Biochemist: The target is a response regulator from Xanthocytophaga: MSINIGKRFLIVDDDSDDRELFKEALTAVEPEVVLYSAANGQTAIEKLASQAIDQPDIIFLDLNMPVMNGWDCLNQLKSLQEYKNIPVIIHTTSSHTQDKKLAKERGAICLFTKPDDFKRLKAILEIVVEKMNKKAVDSICEAVYKYLQLI

The starting design is a 92-residue minibinder: SIFERVLDILDELIVARDGELDPAIEELEADLEELGEEFPDEEPAWEKILRAADALIEAMRSGASDEVIREAYLELKFAVRKLKRKVRRRRR

In silico complex, binder last:
């Protein structure tokens, strides 16, 4: 467990309440996780570029943020050689069919709507952590949507 | 805002001692009533908030474990923040 330090998450979300709830759910799933946060896309890019944070293993990215929205942030992350291979999950308050397709085209591995309750957020993060542990990041989106269909 | 008052009293409630528990619950209930009156057209979100509040209050009064209380608190906090965001998006 102590040598599994590769569980580094970055959440990029302008809502401090959402960041705190994400932290609580993620910590409940994986107590040894390292969680970095940024209140907008520009701050996230700056923290990565300045090495103020260690490179995350996965990024959760909100779309509707001031300063730099999530689409612009995703594009910048995927345009930079050092960061383009970091899995990005879009985690947003609204979901349109176009957004799911666009997220995939722009290089995110998944897009899903922020869950309706804490229990669902925790369950989704359990899936994410499990797939990361199995080095099966490409299976995250299918597994999350299978869970969402059952509830 | 009423949302911030509700969120603040939730943080106070989960650390309340026995003698402070009933006053904190009364304050939460009063703030929740005001929240519901301010947004009367949000029945599905409001019903979820009320169910989560009832669950938290019951857990605290029955002396449930810290884990059960914390999860109930986070469920209520989540429900309040979801309504807050829904209303904020409508006003943008």
């Amino acid at each position: 467990m102590s040598i599994n330090i590769g569980k580094r998450f970055l959440i990029v979300d302008d809502d401090s309440d959402d960041r705190e709830l994400f932290k609580e759910a993620l910590t409940a799933v994986e107590p040894e996780v390292v969680l970095y946060s940024a209140a907008n896309g520009q701050t996230a890019i700056e923290k990565l570029a300045s090495q103020a944070i260690d490179q995350p293993d996965i990024i959760f990215l909100d779309l509707n943020m001031p300063v730099m929205n999530g689409w612009d942030c995703l594009n910048q992350l995927k345009s930079l050689q050092e960061y383009k291979n970091i899995p990005v999950i879009i985690h947003t308050t609204s979901s349109h069919t176009q957004d799911k397709k666009l997220a995939k085209e722009r290089g995110a591995i998944c897009l899903f709507t922020k869950p309706d309750d804490f229990k669902r957020l925790k369950a989704i993060l359990e899936i994410v952590v499990e797939k990361m542990n199995k080095k099966a990041v490409d299976s995250i989106c299918e597994a999350v949507y299978k869970y969402l269909q059952l509830i | 805002s009423i949302f911030e008052r509700v969120l603040d009293i939730l943080d106070e409630l989960i650390v309340a001692r026995d003698g402070e528990l009933d006053p904190a619950i009364e304050e939460l209930e009063a703030d929740l009533e005001e929240l519901g009156e301010e947004f009367p057209d949000e029945e599905p979100a409001w019903e979820k908030i009320l169910r989560a509040a009832d669950a938290l209050i019951e857990a605290m009064r029955s002396g449930a474990s810290d884990e059960v209380i914390r999860e109930a608190y986070l469920e209520l906090k989540f429900a309040v923040r979801k309504l807050k965001r829904k209303v904020r998006r409508r006003r943008r």

Where do they meet?

Structural biologist: Mostly along the binder's fourth helix. Its Phe78 rests on target Leu21, Asp117, Phe118 and Leu121, while basic side chains farther along face target Asp15, Asp17, Asp18 and Asp116. None of these binders has been made or tested; structures and outcomes alike are computed.

Biochemist: What does Ile9Val/Ala16Asn/Glu37Arg/Arg92Gln do to the binder?

Structural biologist: None of the original residues holds a steady contact with the target. Predicted affinity is essentially unchanged, and the start remains the running best. The new side chains form no lasting contacts either, which probably explains it.

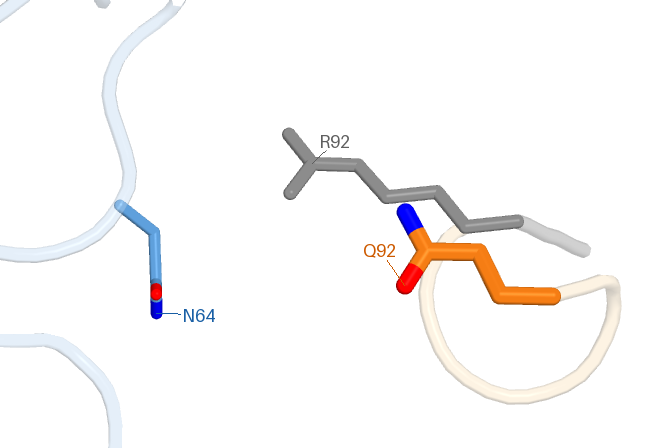
Arg92Gln is shown with target Asn64, the old side chain in gray, the new in orange and the target in blue. These views use one predicted model apiece and draw its polar contacts as dashes; some don't hold up in repeat predictions, and the text doesn't count them.

Biochemist: And Lys77Arg/Phe78Arg/Arg85Ala?

Structural biologist: Lys77 grazes target Glu20 and Leu21, Phe78 covers the hydrophobic patch, and Arg85 pairs with target Asp18. The calculation strongly disfavors this variant. It yields no reliable bound arrangement, plausibly because a charge lands on nonpolar surface while a salt bridge disappears.

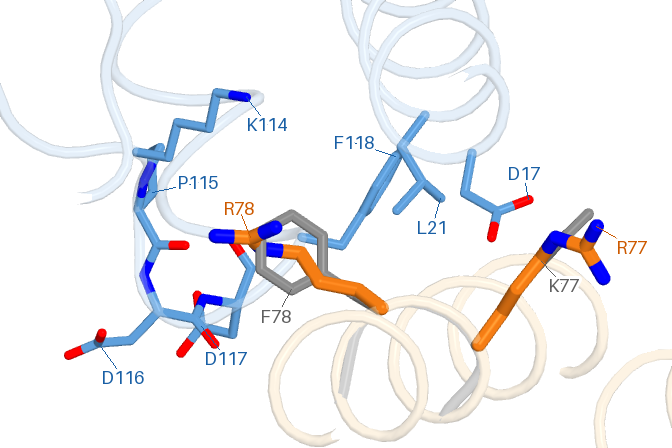
Phe78Arg and Lys77Arg are overlaid on the earlier design's pose, with target Leu21 and Phe118.

Biochemist: What about Arg70Ser/Glu71Asp/Phe78Thr?

Structural biologist: Arg70 and Glu71 form salt bridges with target Glu24 and Lys122, beside the patch under Phe78. Predicted affinity is far lower, and the binder's placement is uncertain. Threonine is probably too small to replace the ring, though the other replacements may contribute.

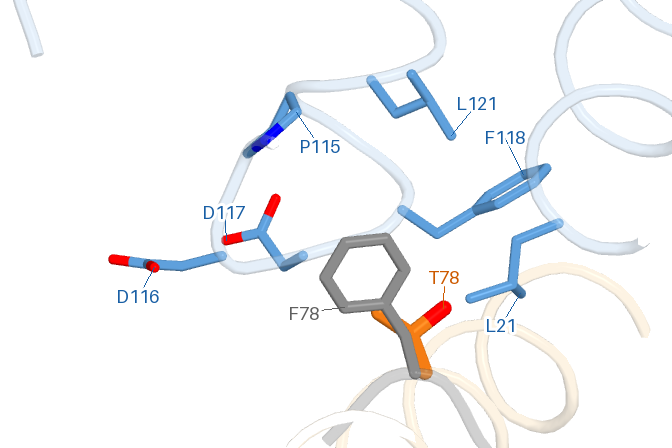
Phe78Thr is shown with target Leu21, Phe118 and Leu121.

Biochemist: How does Lys48Leu/Glu75Ile/Phe78His/Arg81Glu fare?

Structural biologist: Around the central Phe78, Lys48 of helix 3 hydrogen-bonds to the target backbone at Asp116, Glu75 does so at Phe118 and Lys119, and Arg81 pairs with target Asp17. The set is predicted to diminish binding sharply. No dependable complex emerges, but leucine and isoleucine side chains cannot supply those hydrogen bonds, and Glu81 would likely repel the target's aspartates.

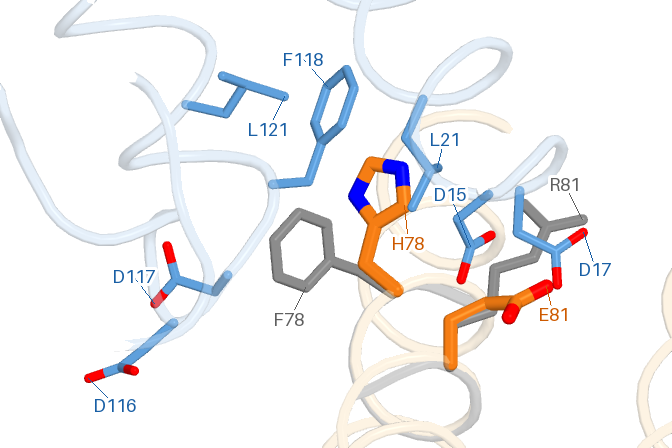
Phe78His and Arg81Glu are overlaid on the earlier design's pose, with target Asp17, Leu21 and Phe118.

Biochemist: And Glu37Arg/Asp41Glu/Phe78Tyr/Val80Ile?

Structural biologist: Only Phe78, on its hydrophobic patch, steadily touches the target. This variant is favored by the calculation and becomes the running best, with all four replacements carried forward. Tyr78 still lies against target Leu21, Asp117 and Phe118, gives up Leu121, reaches Pro115 and Asp116, and hydrogen-bonds to the Pro115 backbone. A ring with an added hydroxyl plausibly suits this partly polar site, although the other replacements, still out of contact, cannot be excluded.

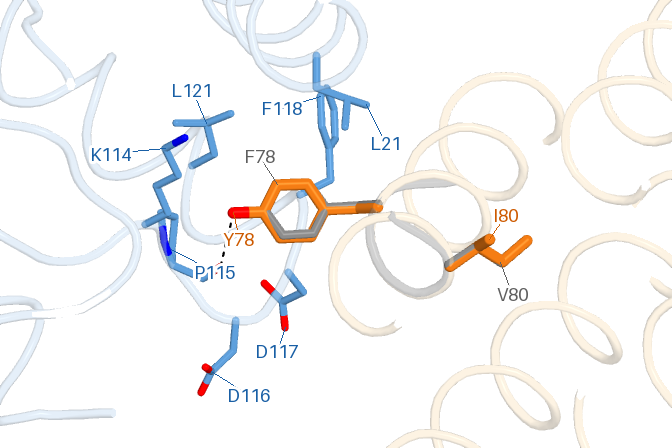
Phe78Tyr and Val80Ile are shown with target Leu21, Pro115 and Phe118.

Biochemist: What happens with Asp54Gly/Tyr78His/Lys82Gln?

Structural biologist: Asp54 has no stable target partner, Tyr78 makes the contacts just described, and Lys82 pairs with target Asp116. Predicted affinity is much lower, with no trustworthy binding geometry. Histidine may be too short and polar to stand in for tyrosine, and glycine may weaken helix 3.

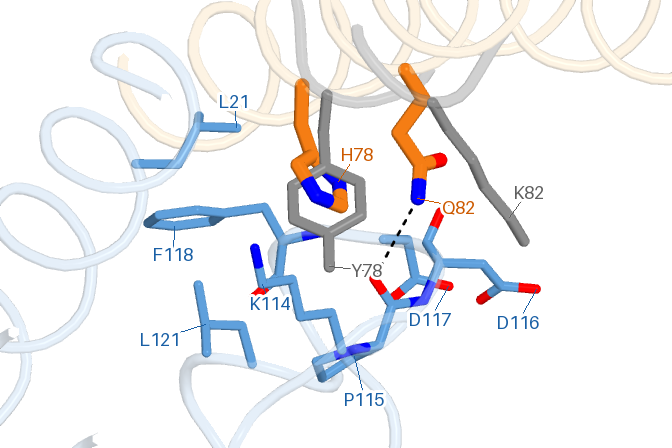
Tyr78His and Lys82Gln are shown with target Pro115, Asp116 and Phe118.

Biochemist: And Lys48Thr/Arg85Val/Arg88Leu?

Structural biologist: Lys48 bonds to the backbone of target Asp116, Arg85 meets target Asp18 and Thr93, and Arg88 brushes target Asp15. The calculation disfavors the change. Of the new residues, only Val85 keeps a contact, with target Thr93, and binder Arg89 loses its hydrogen bond there. Binder Lys77 gains a salt bridge to target Glu20, apparently too little to offset removing positive charge from an acidic site.

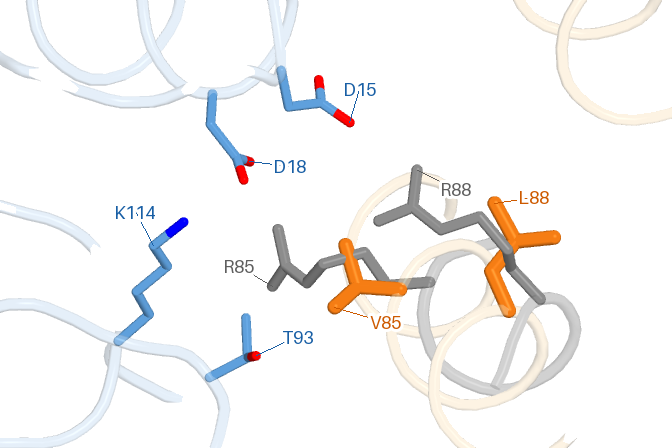
Arg85Val and Arg88Leu are shown with target Asp15, Asp18 and Thr93.

Biochemist: What of Leu74Tyr/Glu75His/Arg85Gln/Arg89Leu?

Structural biologist: Leu74 lies against target Glu24 and Phe118, Glu75 holds the target backbone, and the arginines engage target Asp18 and Thr93. Together the replacements are predicted to diminish binding greatly. Tyr74 adds contact with target Leu21 and a hydrogen bond to Glu24, but the backbone bonds from positions 75 and 48 vanish. Gln85 offers target Asp18 only a hydrogen bond, and Leu89 skims target Thr93. The polar losses probably outweigh the added packing.

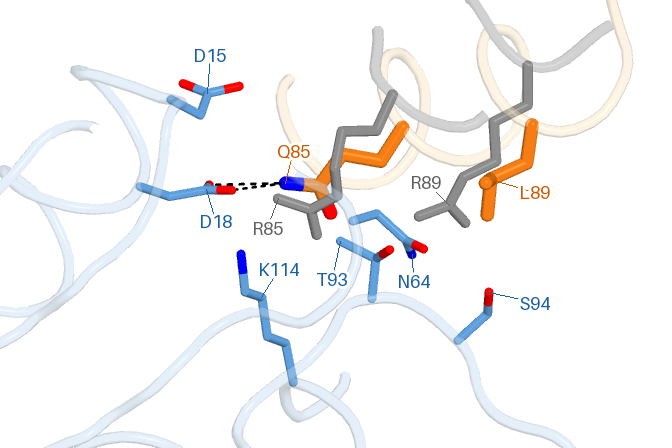
Arg85Gln and Arg89Leu are shown with target Asp18, Thr93 and Ser94.

Biochemist: And Arg70Ile/Glu71Asp/Lys82His?

Structural biologist: The originals form salt bridges with target Glu24, Lys122 and Asp116, respectively. This variant is heavily disfavored by the calculation. Only Asp71 preserves its bridge. Binder Lys48 trades its backbone bond for a bridge to target Asp117, and Arg89 releases target Thr93, so the cost may be spread along the interface.

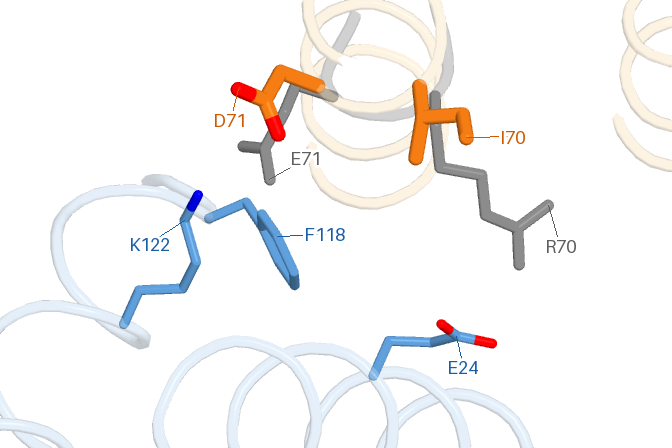
Glu71Asp and Arg70Ile are shown with target Glu24 and Lys122.

Biochemist: How about Lys48Tyr/Leu74Ala/Arg81Gly?

Structural biologist: Lys48 bonds to target Asp116, Leu74 touches target Glu24 and Phe118, and Arg81 now bridges target Asp15, Asp17 and Asp18. Predicted affinity is lower. Tyr48 leans on target Asp117 and bonds to the Phe118 backbone, but Ala74 retains only target Phe118, and Gly81 has no partner. Reduced packing and a flexible glycine within the helix are plausible causes.

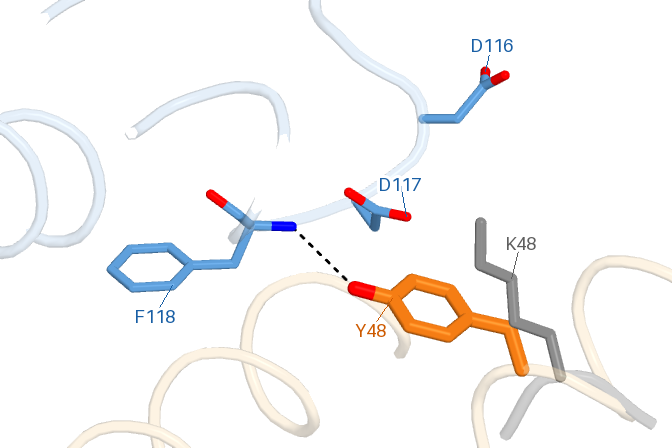
Lys48Tyr is shown with target Asp116, Asp117 and Phe118.

Biochemist: And Arg70His/Tyr78Gly/Arg85Val?

Structural biologist: The arginines pair with target Glu24 and Asp18, on either side of the patch Tyr78 covers. Here predicted affinity is far lower, and the binder cannot be placed with confidence. Removing the central ring and two salt bridges likely leaves too little to hold it.

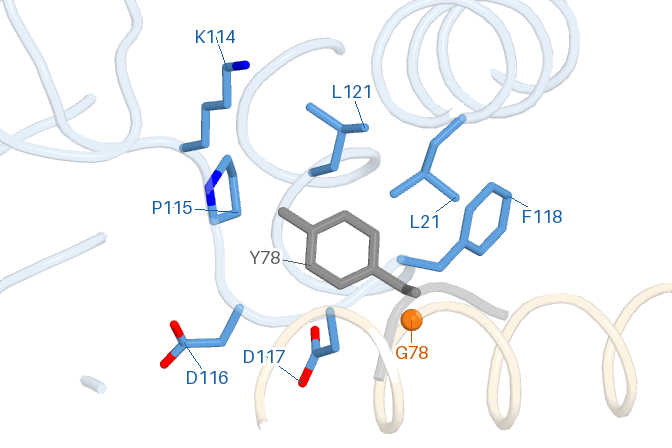
Tyr78Gly is shown with target Leu21, Pro115 and Phe118.

Biochemist: What does Arg70Val/Leu74Lys/Arg85Lys/Arg89Phe do?

Structural biologist: Arg70 and Leu74 share target Glu24, while Arg85 and Arg89 share target Thr93. The calculation disfavors this set by a wide margin and settles on no reliable complex. Lys74 may put unwelcome charge beside target Phe118, while valine and phenylalanine cannot reproduce arginine's polar bonds.

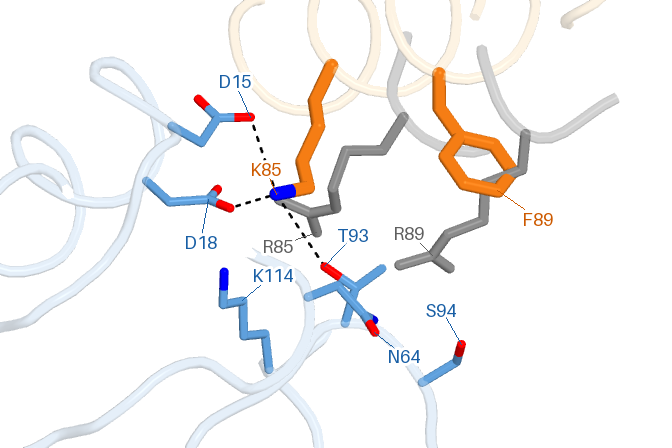
Arg85Lys and Arg89Phe are shown with target Asp18 and Thr93.

Biochemist: And Asp8Ala/Arg81Ala/Lys82Gln?

Structural biologist: Asp8, in helix 1, lacks a steady contact. Arg81 bridges target Asp15, Asp17 and Asp18, and Lys82 bridges target Asp116. The combination is predicted to boost binding greatly, and all three replacements enter the running best. Ala81 sits against target Asp17, Gln82 hydrogen-bonds to the target backbone at Pro115 and Asp116, and binder Lys77 pairs with target Glu20. Exposed salt bridges often contribute little net energy, so backbone bonds and helix-friendly alanine may be worth more, but no replacement is isolated.

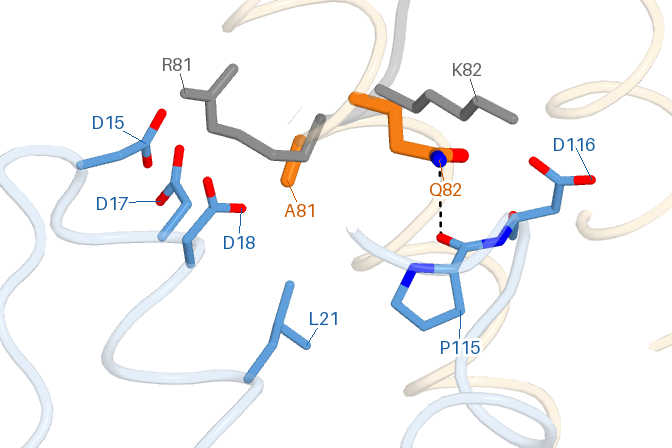
Arg81Ala and Lys82Gln are shown with target Asp17, Pro115 and Asp116.

Biochemist: What about Arg70Met/Leu74Pro/Glu75Ile/Lys77Arg?

Structural biologist: Arg70 and Lys77 pair with target Glu24 and Glu20, while Leu74 and Glu75 contact target Phe118. This is predicted to diminish binding severely, leaving the bound geometry unresolved. Proline probably distorts the main binding helix, and isoleucine cannot make glutamate's bonds to the target backbone.

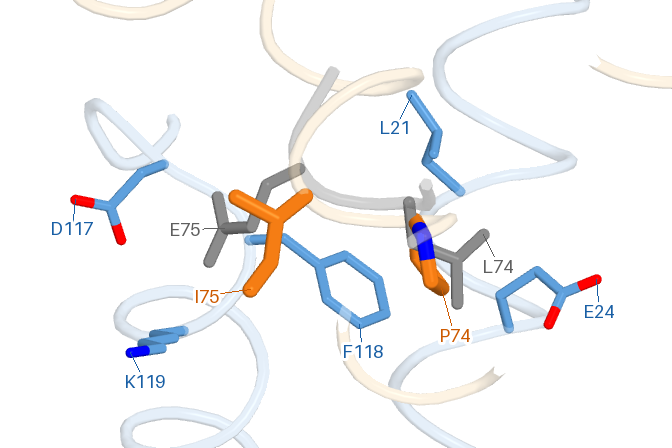
Glu75Ile and Leu74Pro are shown with target Glu24, Phe118 and Lys119.

Biochemist: And Ile49Ala/Glu71Asp/Leu74His?

Structural biologist: Ile49 has no lasting target contact, Glu71 pairs with target Lys122, and Leu74 rests on target Glu24 and Phe118. Predicted affinity is about the same, so the running best stands. Asp71 and His74 keep those partners, and binder Lys77 takes over from Arg70 in bridging target Glu24, which may explain the tolerance.

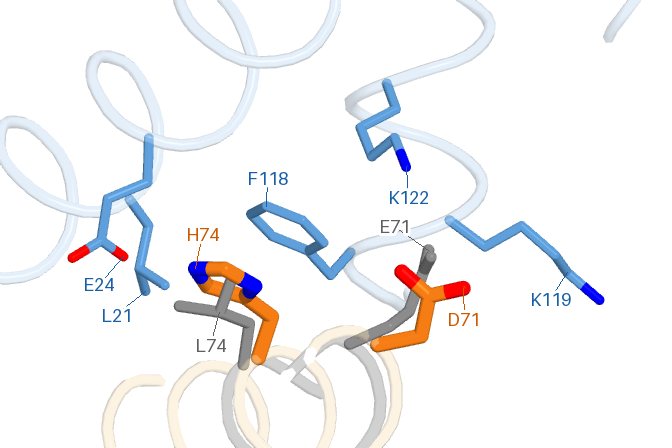
Leu74His and Glu71Asp are shown with target Glu24, Phe118 and Lys122.

Biochemist: How does Val15Arg/Leu74His/Lys86Ala compare?

Structural biologist: Only Leu74 engages the target, at Glu24 and Phe118. The variant is disfavored by the calculation. His74 keeps both contacts and hydrogen-bonds to target Glu24, where Lys77 again replaces Arg70, but Glu71 loses target Lys122. Since histidine is tolerated in the preceding variant, that lost bridge or indirect effects of the other replacements may be responsible; the contacts do not settle it.

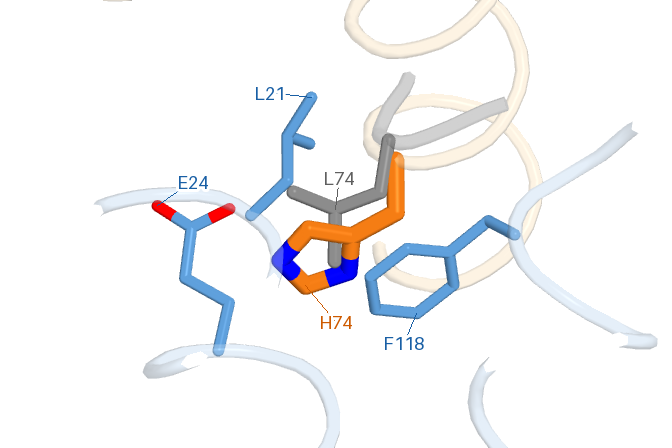
Leu74His is shown with target Leu21, Glu24 and Phe118.

Biochemist: And Leu74Gly/Glu75Gln/Arg88Leu?

Structural biologist: Leu74 adjoins target Glu24 and Phe118, Glu75 bonds to the target backbone at Phe118 and Lys119, and Arg88 pairs with target Asp15. Predicted affinity is much lower. Gly74 hardly reaches the target, Gln75 keeps only target Phe118, and Leu88 loses the bridge. Binder Tyr78 gains target Leu121, but the losses and a more flexible helix probably dominate.

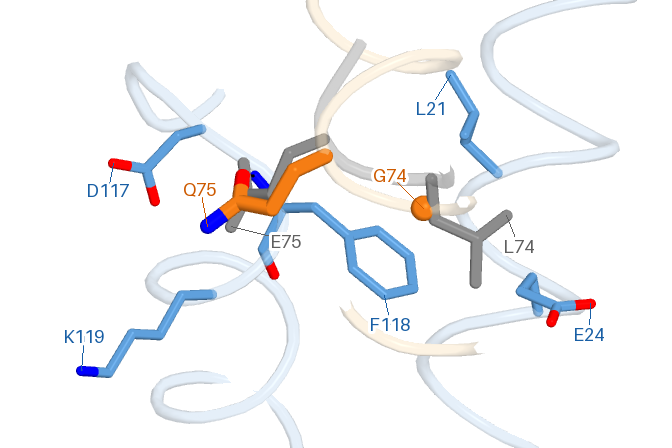
Glu75Gln and Leu74Gly are shown with target Glu24, Phe118 and Lys119.

Biochemist: Which design comes out best overall?

Structural biologist: The one carrying Asp8Ala/Glu37Arg/Asp41Glu/Phe78Tyr/Val80Ile/Arg81Ala/Lys82Gln, with a confidently modelled interface and far higher predicted affinity than the start: SIFERVLAILDELIVARDGELDPAIEELEADLEELGREFPEEEPAWEKILRAADALIEAMRSGASDEVIREAYLELKYAIAQLKRKVRRRRR

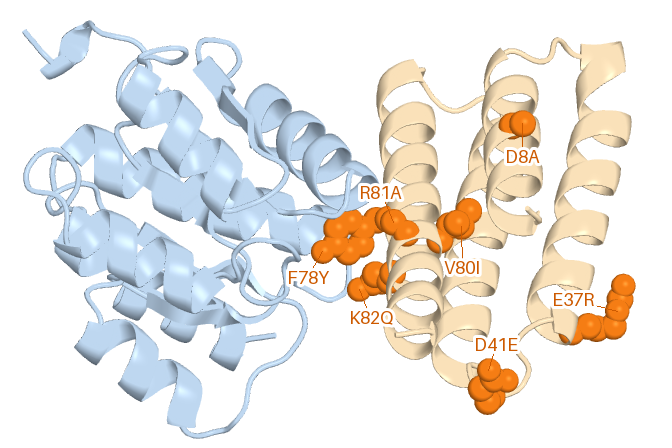
The whole final complex shows the target in pale blue, the binder in pale orange and the side chains that differ from the start as orange spheres.

Biochemist: So what does this target want from a binder?

Structural biologist: Every variant combines replacements, so individual preferences are inferences. The predictions favor an intact fourth helix centered on a large aromatic residue at 78, with tyrosine both covering target Leu21 and Phe118 and bonding to the Pro115 backbone. They also favor hydrogen bonds from Lys48, Glu75 and Gln82 to the target backbone between Pro115 and Lys119. Position 74 suits a medium-sized packing residue, leucine or perhaps histidine, and alanine suffices at 81.

Around that center, they favor basic residues at 70, 77, 84, 85 and 88 facing the target's acids, Arg89 bonding to target Thr93, and an acid at 71 facing target Lys122. They disfavor variants with small, charged or histidine residues at 78, glycine or proline in the binding helix, or several of the outer polar contacts removed together.